Substitutions in a minibinder against a carboxylesterase 1-like protein

The starting design was a 94-residue minibinder, modelled with its first strand lying alongside a strand of the target, Carboxylesterase 1-like from the 50 kb inversion clade. Nothing here was measured: the structures and the effects on binding were all predicted.

Target sequence: FTTTSPSSLNPLSNPNPNGTFTRLQNYPETPPSPDPTLPIPVLSKDLTIDQSKHTWARIYLPHQALNTPPNHPKLPLIVFYHGGGFIFYHANSTYFHDFCVRMANATQSVVVSVDYRLAPEHRLPAAYEDSVQALHWIRASNDLWLAHADFSRCYLMEESVGGNIAYNAGLRAAAEADQIRPLKIKGMILIQPFFGGKKRTPSELRLAKDLKRVRVRKVIG

Starting binder sequence: MDNFLVLVFDFDKERILVIMNLKELAKYLNEDSDDPDFDPEEALENLKKYFKKMVEDLDEEDAEELKKDFKEFMKELEEEFKEEEEEEEEEEEE

Computed backbone of the complex, before any changes:
Amino acid sequence: FTTTSPSSLNPLSNPNPNGTFTRLQNYPETPPSPDPTLPIPVLSKDLTIDQSKHTWARIYLPHQALNTPPNHPKLPLIVFYHGGGFIFYHANSTYFHDFCVRMANATQSVVVSVDYRLAPEHRLPAAYEDSVQALHWIRASNDLWLAHADFSRCYLMEESVGGNIAYNAGLRAAAEADQIRPLKIKGMILIQPFFGGKKRTPSELRLAKDLKRVRVRKVIG
Amino acid sequence: MDNFLVLVFDFDKERILVIMNLKELAKYLNEDSDDPDFDPEEALENLKKYFKKMVEDLDEEDAEELKKDFKEFMKELEEEFKEEEEEEEEEEEE
């Protein structure tokens, strides 16, 4: 995959009359590809998480999974949170869509890419709340593509700088572990940490230190 | 050449993995292999190469901040790997 960092300049309009902001830079978007008759390696579809918040997710399923019964064999589950500083991009932005397709195909995993609420319209902790709500939504889903996922092998994944969403979701998921069963969060995956670190790149490092102190006190060997 | 670096925090095994390509990440996620041979010196060298490429694209101020944070991160990893090596040597001597 080519890695193109978003511009560090975030040109927004002045507030619109309804309190929203116009993003002045266009980022390409890609529609989902749900048709199983097409010769593509990964299928994708969009599902609503919370209509009132306008949050949703794009589910990526390796095409080959449709040739097996849903309960045999099952695939790892990746819950992906896109980057953009909580201000830019969506789950359907072409950069993150292409990343999720490559990830699902290469790892043969079910990927759920979450479209969480953005600042400044919805300041933190809105994105953190949405990240945890997505886990509860996955646990309760009867979706047939998610039936191919092994909920006991769930990983939280975040791309690049500022990886606070996966960390925050992981901490809250640990506190609510009984409530999100049968999901079991086995780990956290930071893709290309330190990439695009023009101002503050070490948040991934702080997350690593905090997790070692809290969850992994013993070092191997 | 793609700059691909993944840090995996494995909560069950209580360890951090440094993975440099999608093929190895796929093996990890699918548990397709026994614990792979993990060479701490090779991992540290690959991280240094990754950071050198990142710094080349930054202006001087941003490069200085990243180098500082990277030095701290590498120091912690090196200490972790050294503690593991010393424990293995002591067990073999017994």
């Amino acid at each position: 995959f080519t890695t193109t960092s978003p511009s560090s300049l975030n040109p927004l309009s002045n507030p619109n009359p309804n309190g929203t902001f116009t993003r002045l830079q266009n980022y390409p978007e890609t529609p989902p590809s749900p048709d199983p008759t097409l010769p593509i390696p990964v299928l994708s579809k969009d599902l609503t998480i919370d209509q009132s918040k306008h949050t949703w997710a794009r589910i990526y399923l390796p095409h080959q999974a449709l040739n097996t019964p849903p309960n045999h064999p099952k695939l790892p589950l990746i819950v992906f949170y896109h980057g953009g500083g909580f201000i830019f991009y969506h789950a359907n932005s072409t950069y993150f869509h292409d990343f999720c397709v490559r990830m699902a195909n290469a790892t043969q995993s079910v990927v759920v890419s979450v479209d969480y609420r953005l600042a400044p319209e919805h300041r933190l902790p809105a994105a953190y709340e949405d990240s945890v709500q997505a886990l509860h939504w996955i646990r309760a889903s009867n979706d047939l593509w998610l039936a191919h996922a092994d909920f006991s092998r769930c990983y939280l994944m975040e791309e690049s700088v500022g990886g606070n969403i996966a960390y925050n979701a992981g901490l809250r998921a640990a506190a609510e572990a009984d409530q999100i069963r049968p999901l079991k969060i086995k780990g956290m995956i930071l893709i290309q940490p330190f990439f695009g670190g023009k101002k503050r790149t070490p948040s991934e490092l702080r997350l690593a230190k905090d997790l070692k102190r809290v969850r992994v006190r013993k070092v191997i060997g | 050449m793609d700059n691909f670096l993944v840090l995996v925090f494995d909560f069950d095994k209580e360890r951090i993995l440094v993975i440099m390509n999608l093929k190895e990440l796929a093996k990890y996620l699918n548990e397709d292999s026994d614990d792979p041979d993990f060479d701490p010196e090779e991992a540290l060298e690959n991280l240094k190469k990754y950071f050198k490429k990142m710094v080349e694209d930054l202006d001087e101020e941003d490069a200085e901040e990243l180098k500082k944070d990277f030095k701290e991160f590498m120091k912690e990893l090196e200490e972790e790997f050294k503690e593991e090596e010393e424990e293995e040597e002591e067990e073999e001597e017994e």

Binder residues L5, L7, F9 and F11 paired backbone to backbone with target Q192, L190, M188 and K186, respectively. The binder's first helix rested on the target helix carrying M103 and T107 and reached target Y155, while its second and third helices covered the area around target F194. Binder D2 formed a salt bridge with target R102, as did binder D12 and E31 with target K186. Each round changed the running best, initially this design, and was compared with it.

Round 1 tried L66Q in the third helix, where the leucine only grazed target F194. The way I see it, this was a non-event for predicted binding. The pose shifted and Q66 hydrogen-bonded to the backbone of target G196, perhaps trading one marginal contact for another. It was not kept.

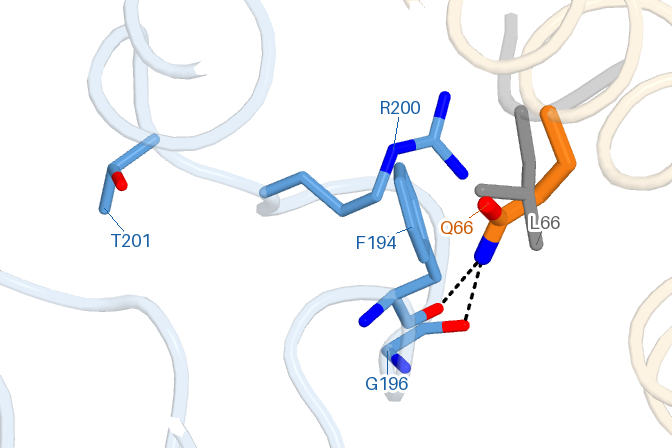
L66Q near target F194 and G196, with the old side chain gray, the new one orange and target residues blue. Dashes in these pictures mark polar contacts in a single prediction; the text goes by what most predictions agree on, which may be fewer bonds.

Round 2 tried L25E+L58I. In the first helix, L25 had packed against target M103 and T107, while loop residue L58 lay against target K198. With the running best as the baseline, the pair lowered predicted affinity sharply and was dropped. No reliable pose emerged. I suspect the cost of burying a charge against methionine, although L58I could have contributed.

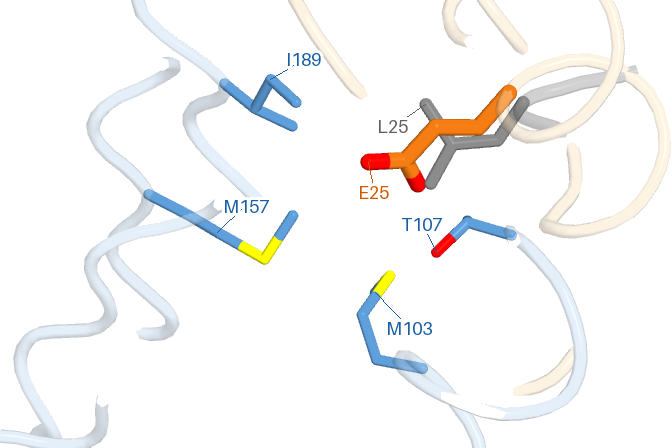
L25E with target M103, T107, M157 and I189.

Round 3 tried F11Y+E31D, both in loops. F11 had covered target I185, K186 and G187, and E31 had the salt bridge to K186. As for binding, the prediction hardly changed, and neither was kept. Y11 preserved the packing and backbone bond, while the shorter D31 lost the bridge. In a shifted pose, binder E14 and R15 reached target R215 and R217, which may have compensated.

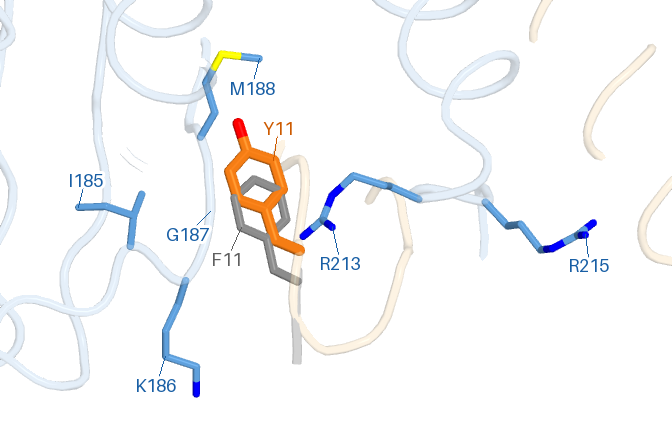
F11Y with target I185, K186, G187 and M188.

Round 4 tried F9Y+E65L. F9, on the first strand, had packed against target M188, L190 and A208, and E65 in the third helix barely reached target K199. These substitutions were expected to leave affinity intact, and the running best stayed. The pose moved, and Y9 lost A208 but retained its other contacts, probably enough to hold the strand. L65 had no lasting partner.

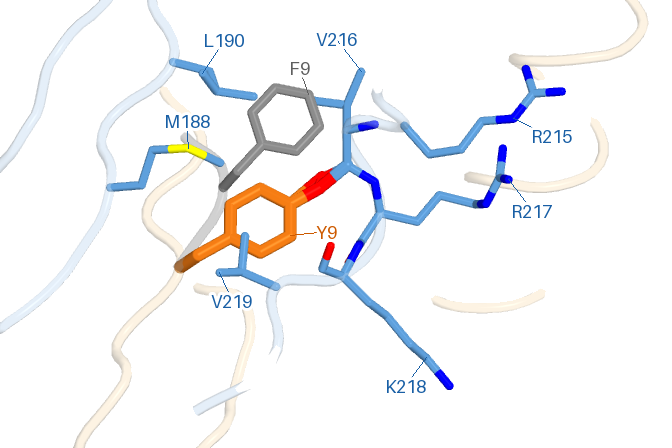
F9Y beside target M188 and L190.

Round 5 tried L58G+E84D. L58 had leaned on target K198, and E84 in the third helix had no consistent contact. To my eye, modelled binding was unmoved, and the pair was set aside. G58 gave up its contact, D84 brushed target V216, and binder M1 picked up target R102. The leucine at 58 therefore seemed dispensable.

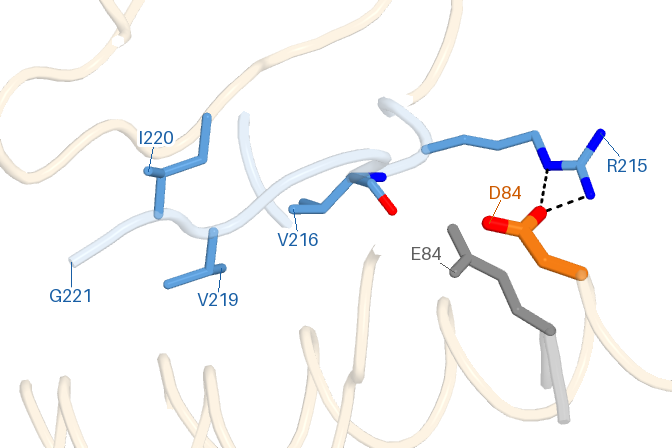
E84D near target R215 and V216.

Round 6 tried F9R+N30L+E31F. F9 had its mostly hydrophobic contacts around target M188, N30 in the first helix bonded to the backbone of target T107, and E31 paired with target K186. Against the running best, predicted affinity fell steeply, and the set was discarded. The complex could not be placed with confidence. Arginine plausibly suited the greasy site poorly, but two polar interactions were removed at the same time.

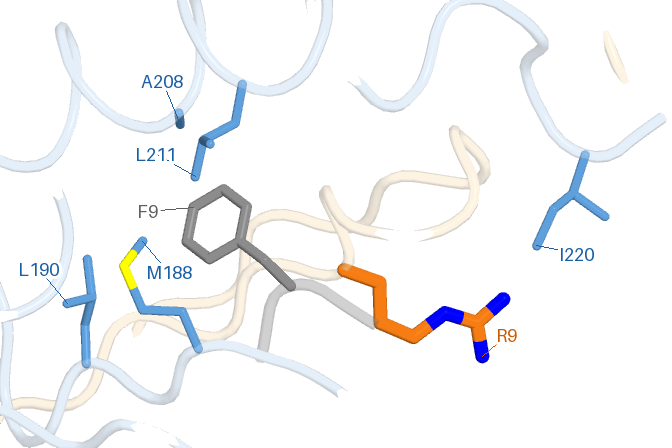
F9R laid onto the earlier design's pose, with target M188, L190, A208 and L211.

Round 7 tried E14I+F73P. E14, on the second strand, just reached target K218, and F73 in the third helix packed against target F194 and L205. Turning to binding, the pair was predicted to hurt it badly and went no further. There was no dependable pose. Proline lacks the backbone NH that a helix needs, making it my main suspect, though it was not tried alone.

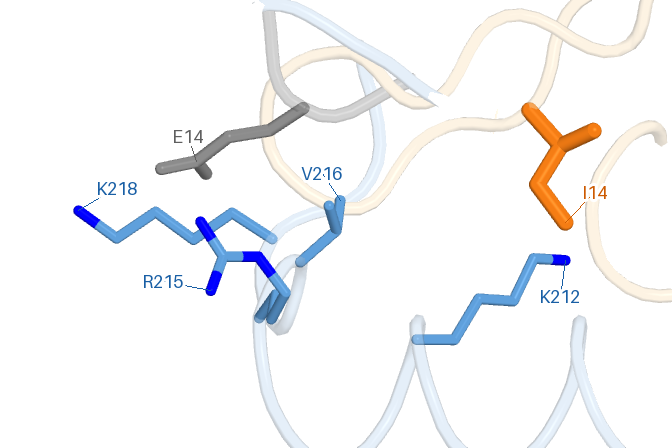
E14I laid onto the earlier design's pose, near target K212 and K218.

Round 8 tried E84Q, at the third-helix position with no stable target contact. This substitution was expected to raise affinity, and it became the running best. The pose shifted, but Q84 found no steady partner either, so the contacts did not explain the gain.

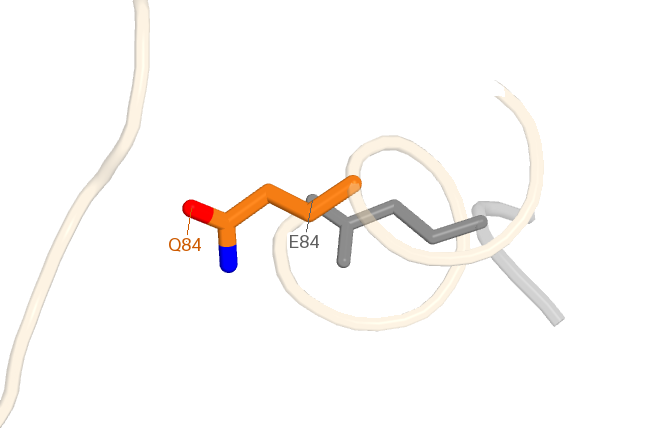
E84Q with the old binder laid onto the new pose and no target residue close enough to draw.

Round 9 tried L5Q+L25R. L5, just before the first strand, had bonded to the backbone of target Q192 and packed against P193 and F194, while L25 lay on target M103 and T107. As I read the prediction, this was a large loss for binding, so both were dropped. No trustworthy pose remained. Variants with either charge at 25 had now fared badly, suggesting a need for a hydrophobic residue, although each carried another substitution.

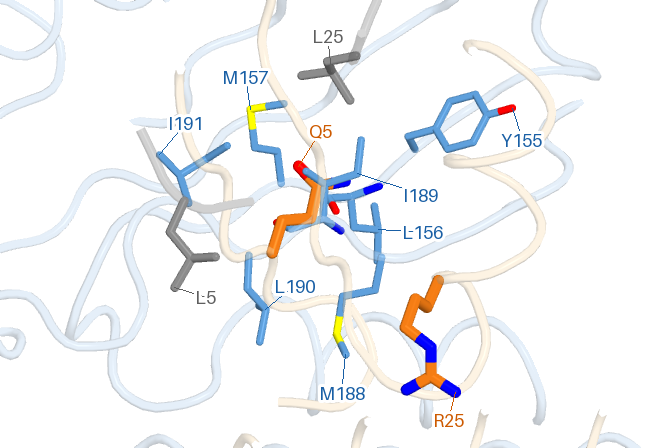
L5Q+L25R laid onto the earlier design's pose, with target Y155, M157, I189 and I191.

Round 10 tried Y28I in the first helix, where the tyrosine had packed against target Y155. Relative to the running best, it lowered predicted affinity and was not kept. I28 scarcely reached Y155, and binder F11 lost target M188, despite new packing by binder L29 on target P76 and I78. The shorter, branched side chain probably could not replace the ring's broad face.

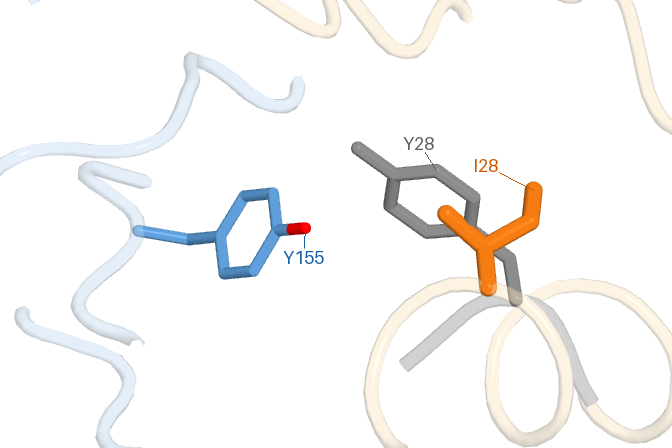
Y28I beside target Y155.

Round 11 tried L7V+D12N+L22A. Strand residue L7 had packed on target P193, loop residue D12 had salt-bridged to target K184 and K186, and L22 in the first helix had covered target R102, M103 and A106. On binding, the prediction was much worse, and the set was dropped. No convincing pose was found. Trimming two leucines and removing a charge may have weakened several anchors at once.

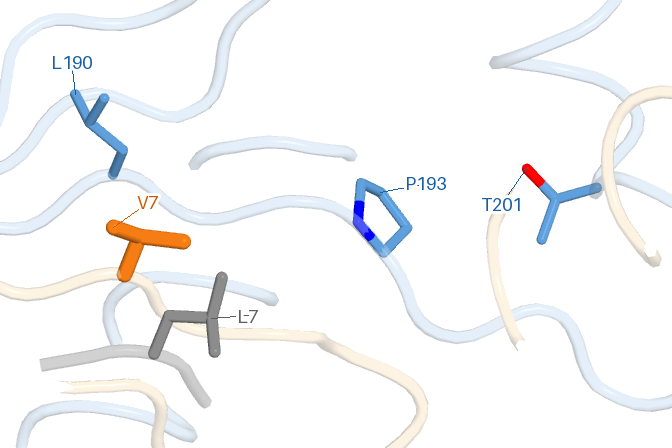
L7V with target L190, P193 and T201.

Round 12 tried L5A+A26K. L5 had its side chain on target P193 and F194, and A26 in the first helix touched target T107. Together they were expected to raise affinity, and both joined the running best. A5 lost the packing but kept the backbone bond to target Q192, while K26 reached both T107 and Q108. Binder V6 and L29 gained target I189 and P76, respectively. Lysine's reach or alanine's compactness may have helped, but their shares could not be separated.

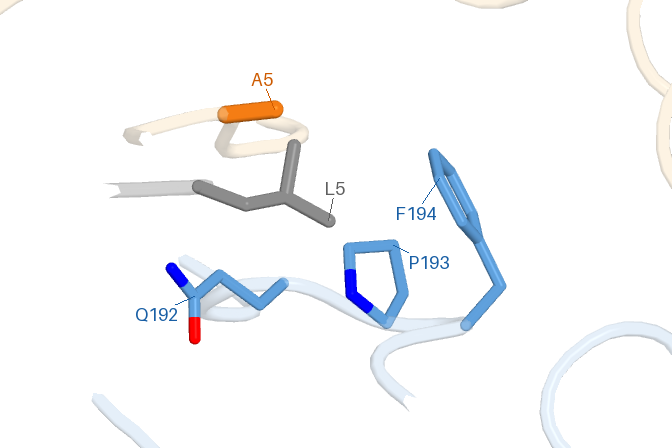
L5A with target Q192, P193 and F194.

Round 13 tried D62S+F73H in the third helix. D62 had no regular partner, and F73 packed on target F194. My reading is that predicted binding stood still, and neither was adopted. S62 likewise made no steady contact, and H73 still lay on F194, suggesting that another flat ring could do this job.

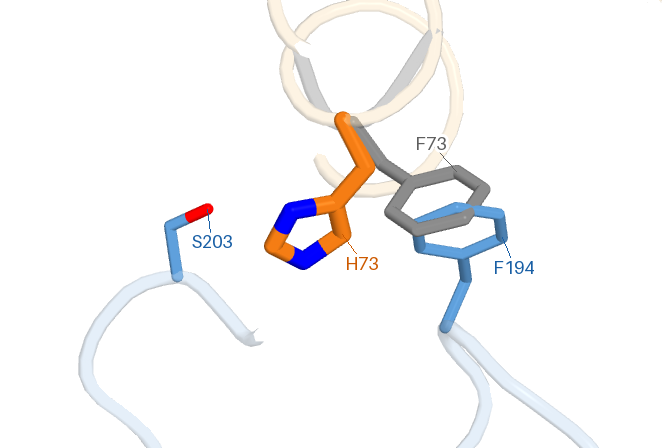
F73H with the old binder laid onto the new pose, near target F194 and S203.

Round 14 tried F4M+F9V+L66Q. Loop residue F4 had packed on target M103, F9 on target M188, L190 and L211, and L66 had skimmed target G196. Compared with the running best, the trio raised predicted affinity and was carried forward. In a shifted pose, M4 packed on target F99 and I191, V9 kept only M188 with its backbone bond, and Q66 lay on target F195. Binder A5 and F51 gained target F194 and F195, respectively, while binder L25 lost target M103. Flexible methionine and strand-favoring valine may have allowed a better fit. L66Q alone had been neutral on the starting design, but its part here was unresolved.

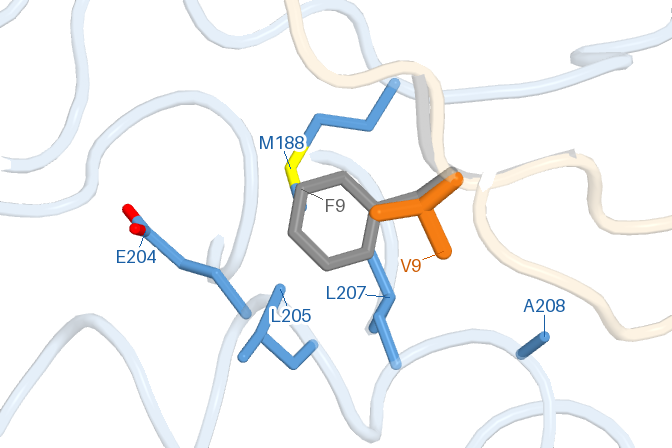
F9V with the old binder laid onto the new pose, near target M188, L205 and A208.

Round 15 tried N3F+L22F. Loop residue N3 had glanced off target R102, and L22 had packed on R102, M103 and A106. For binding, the pair was predicted to do serious harm, and it was dropped. The pose shifted, F22 lost R102, and F3 took up target I191 while binder M4 lost both I191 and F99. The added rings may have crowded methionine out.

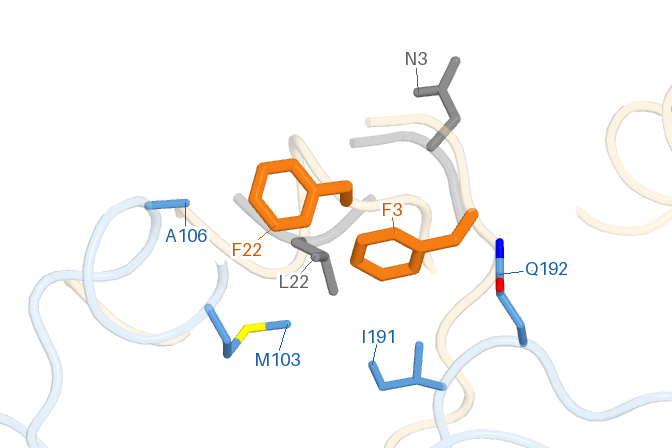
N3F+L22F with the old binder laid onto the new pose, showing target M103, A106, I191 and Q192.

Round 16 tried A5Y+D12Q. A5 had bonded to target Q192 and touched F194, and D12 had bridged to target K184 and K186. These substitutions were expected to lower affinity and were not kept. Y5 packed on target Q192, P193 and F195 and bonded to the F194 backbone, but the pose moved and binder M4 lost target F99. Q12 barely met the lysines. The lost charge and displaced packing probably outweighed the new contacts.

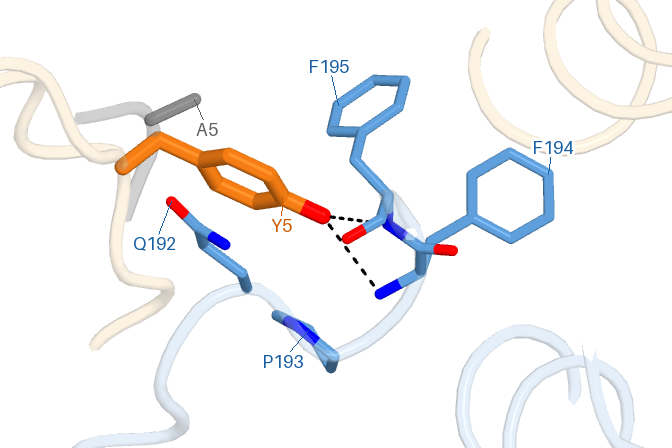
A5Y with the old binder laid onto the new pose, showing target Q192, P193, F194 and F195.

Round 17 tried V9W+M54L. V9 had rested on target M188, and M54 in the second helix on target F195. I read this as a predicted loss for binding, so the running best stayed. W9 gained no partner despite its size, while L54 added target F194. The pose shifted, separating binder M4 from target F99, Y50 from target Q192 and Q66 from target F195. Either substitution could have disturbed that fit.

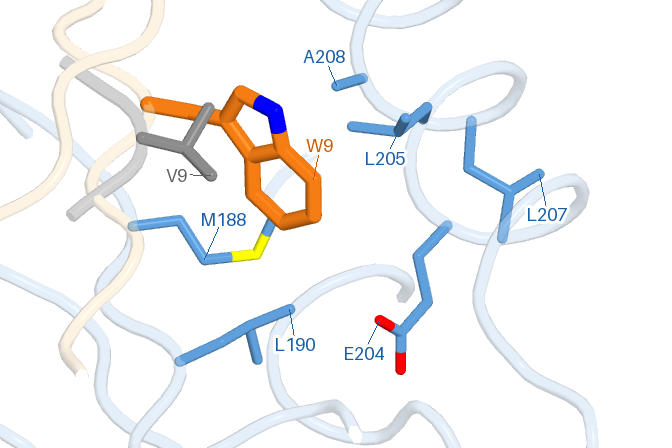
V9W with target M188, L190, L205 and A208.

The overall best came from round 14 and carried F4M+L5A+F9V+A26K+L66Q+E84Q. Its interface was modelled confidently, and its predicted binding was far better than the starting design's.

Final binder sequence: MDNMAVLVVDFDKERILVIMNLKELKKYLNEDSDDPDFDPEEALENLKKYFKKMVEDLDEEDAEEQKKDFKEFMKELEEEFKEQEEEEEEEEEE

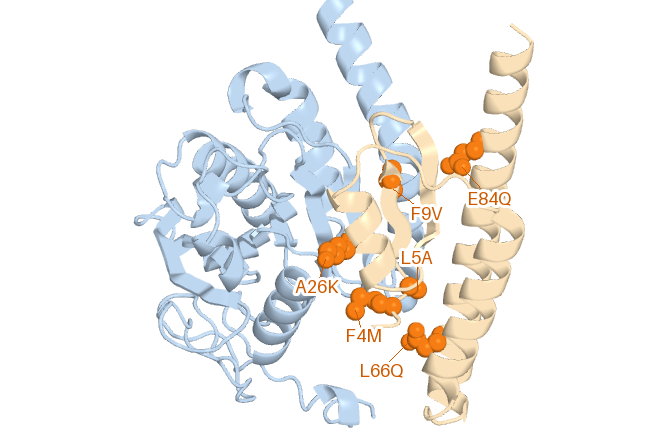
The final complex, with the target pale blue, the binder pale orange and side chains that differ from the start as orange spheres.

For this target, the predictions favored backbone pairing from binder positions 5, 7, 9 and 11 to the target stretch from K186 to Q192. The best arrangement had compact side chains at 5 and 9, methionine at 4 against target F99 and I191, leucine at 7, and a ring at 11. On the first helix, they favored leucines at 22 and 25 against the target's R102 to T107 surface, tyrosine at 28 against target Y155, and lysine at 26. Binder Y50, F51, M54, Q66, F70 and F73 covered target F194 and F195, while acidic D2 and D12 met target R102 and the K184 and K186 pair. Glutamine was preferred at 84 for no evident reason.

The predictions argued against shortening Y28 to isoleucine. More tentatively, since these came in combinations, they disfavored charges at 9 or 25, neutralizing D12, resizing L22, proline at 73, and added bulk at 3, 5 or 9 in the final design, where each such variant pulled M4 off target F99.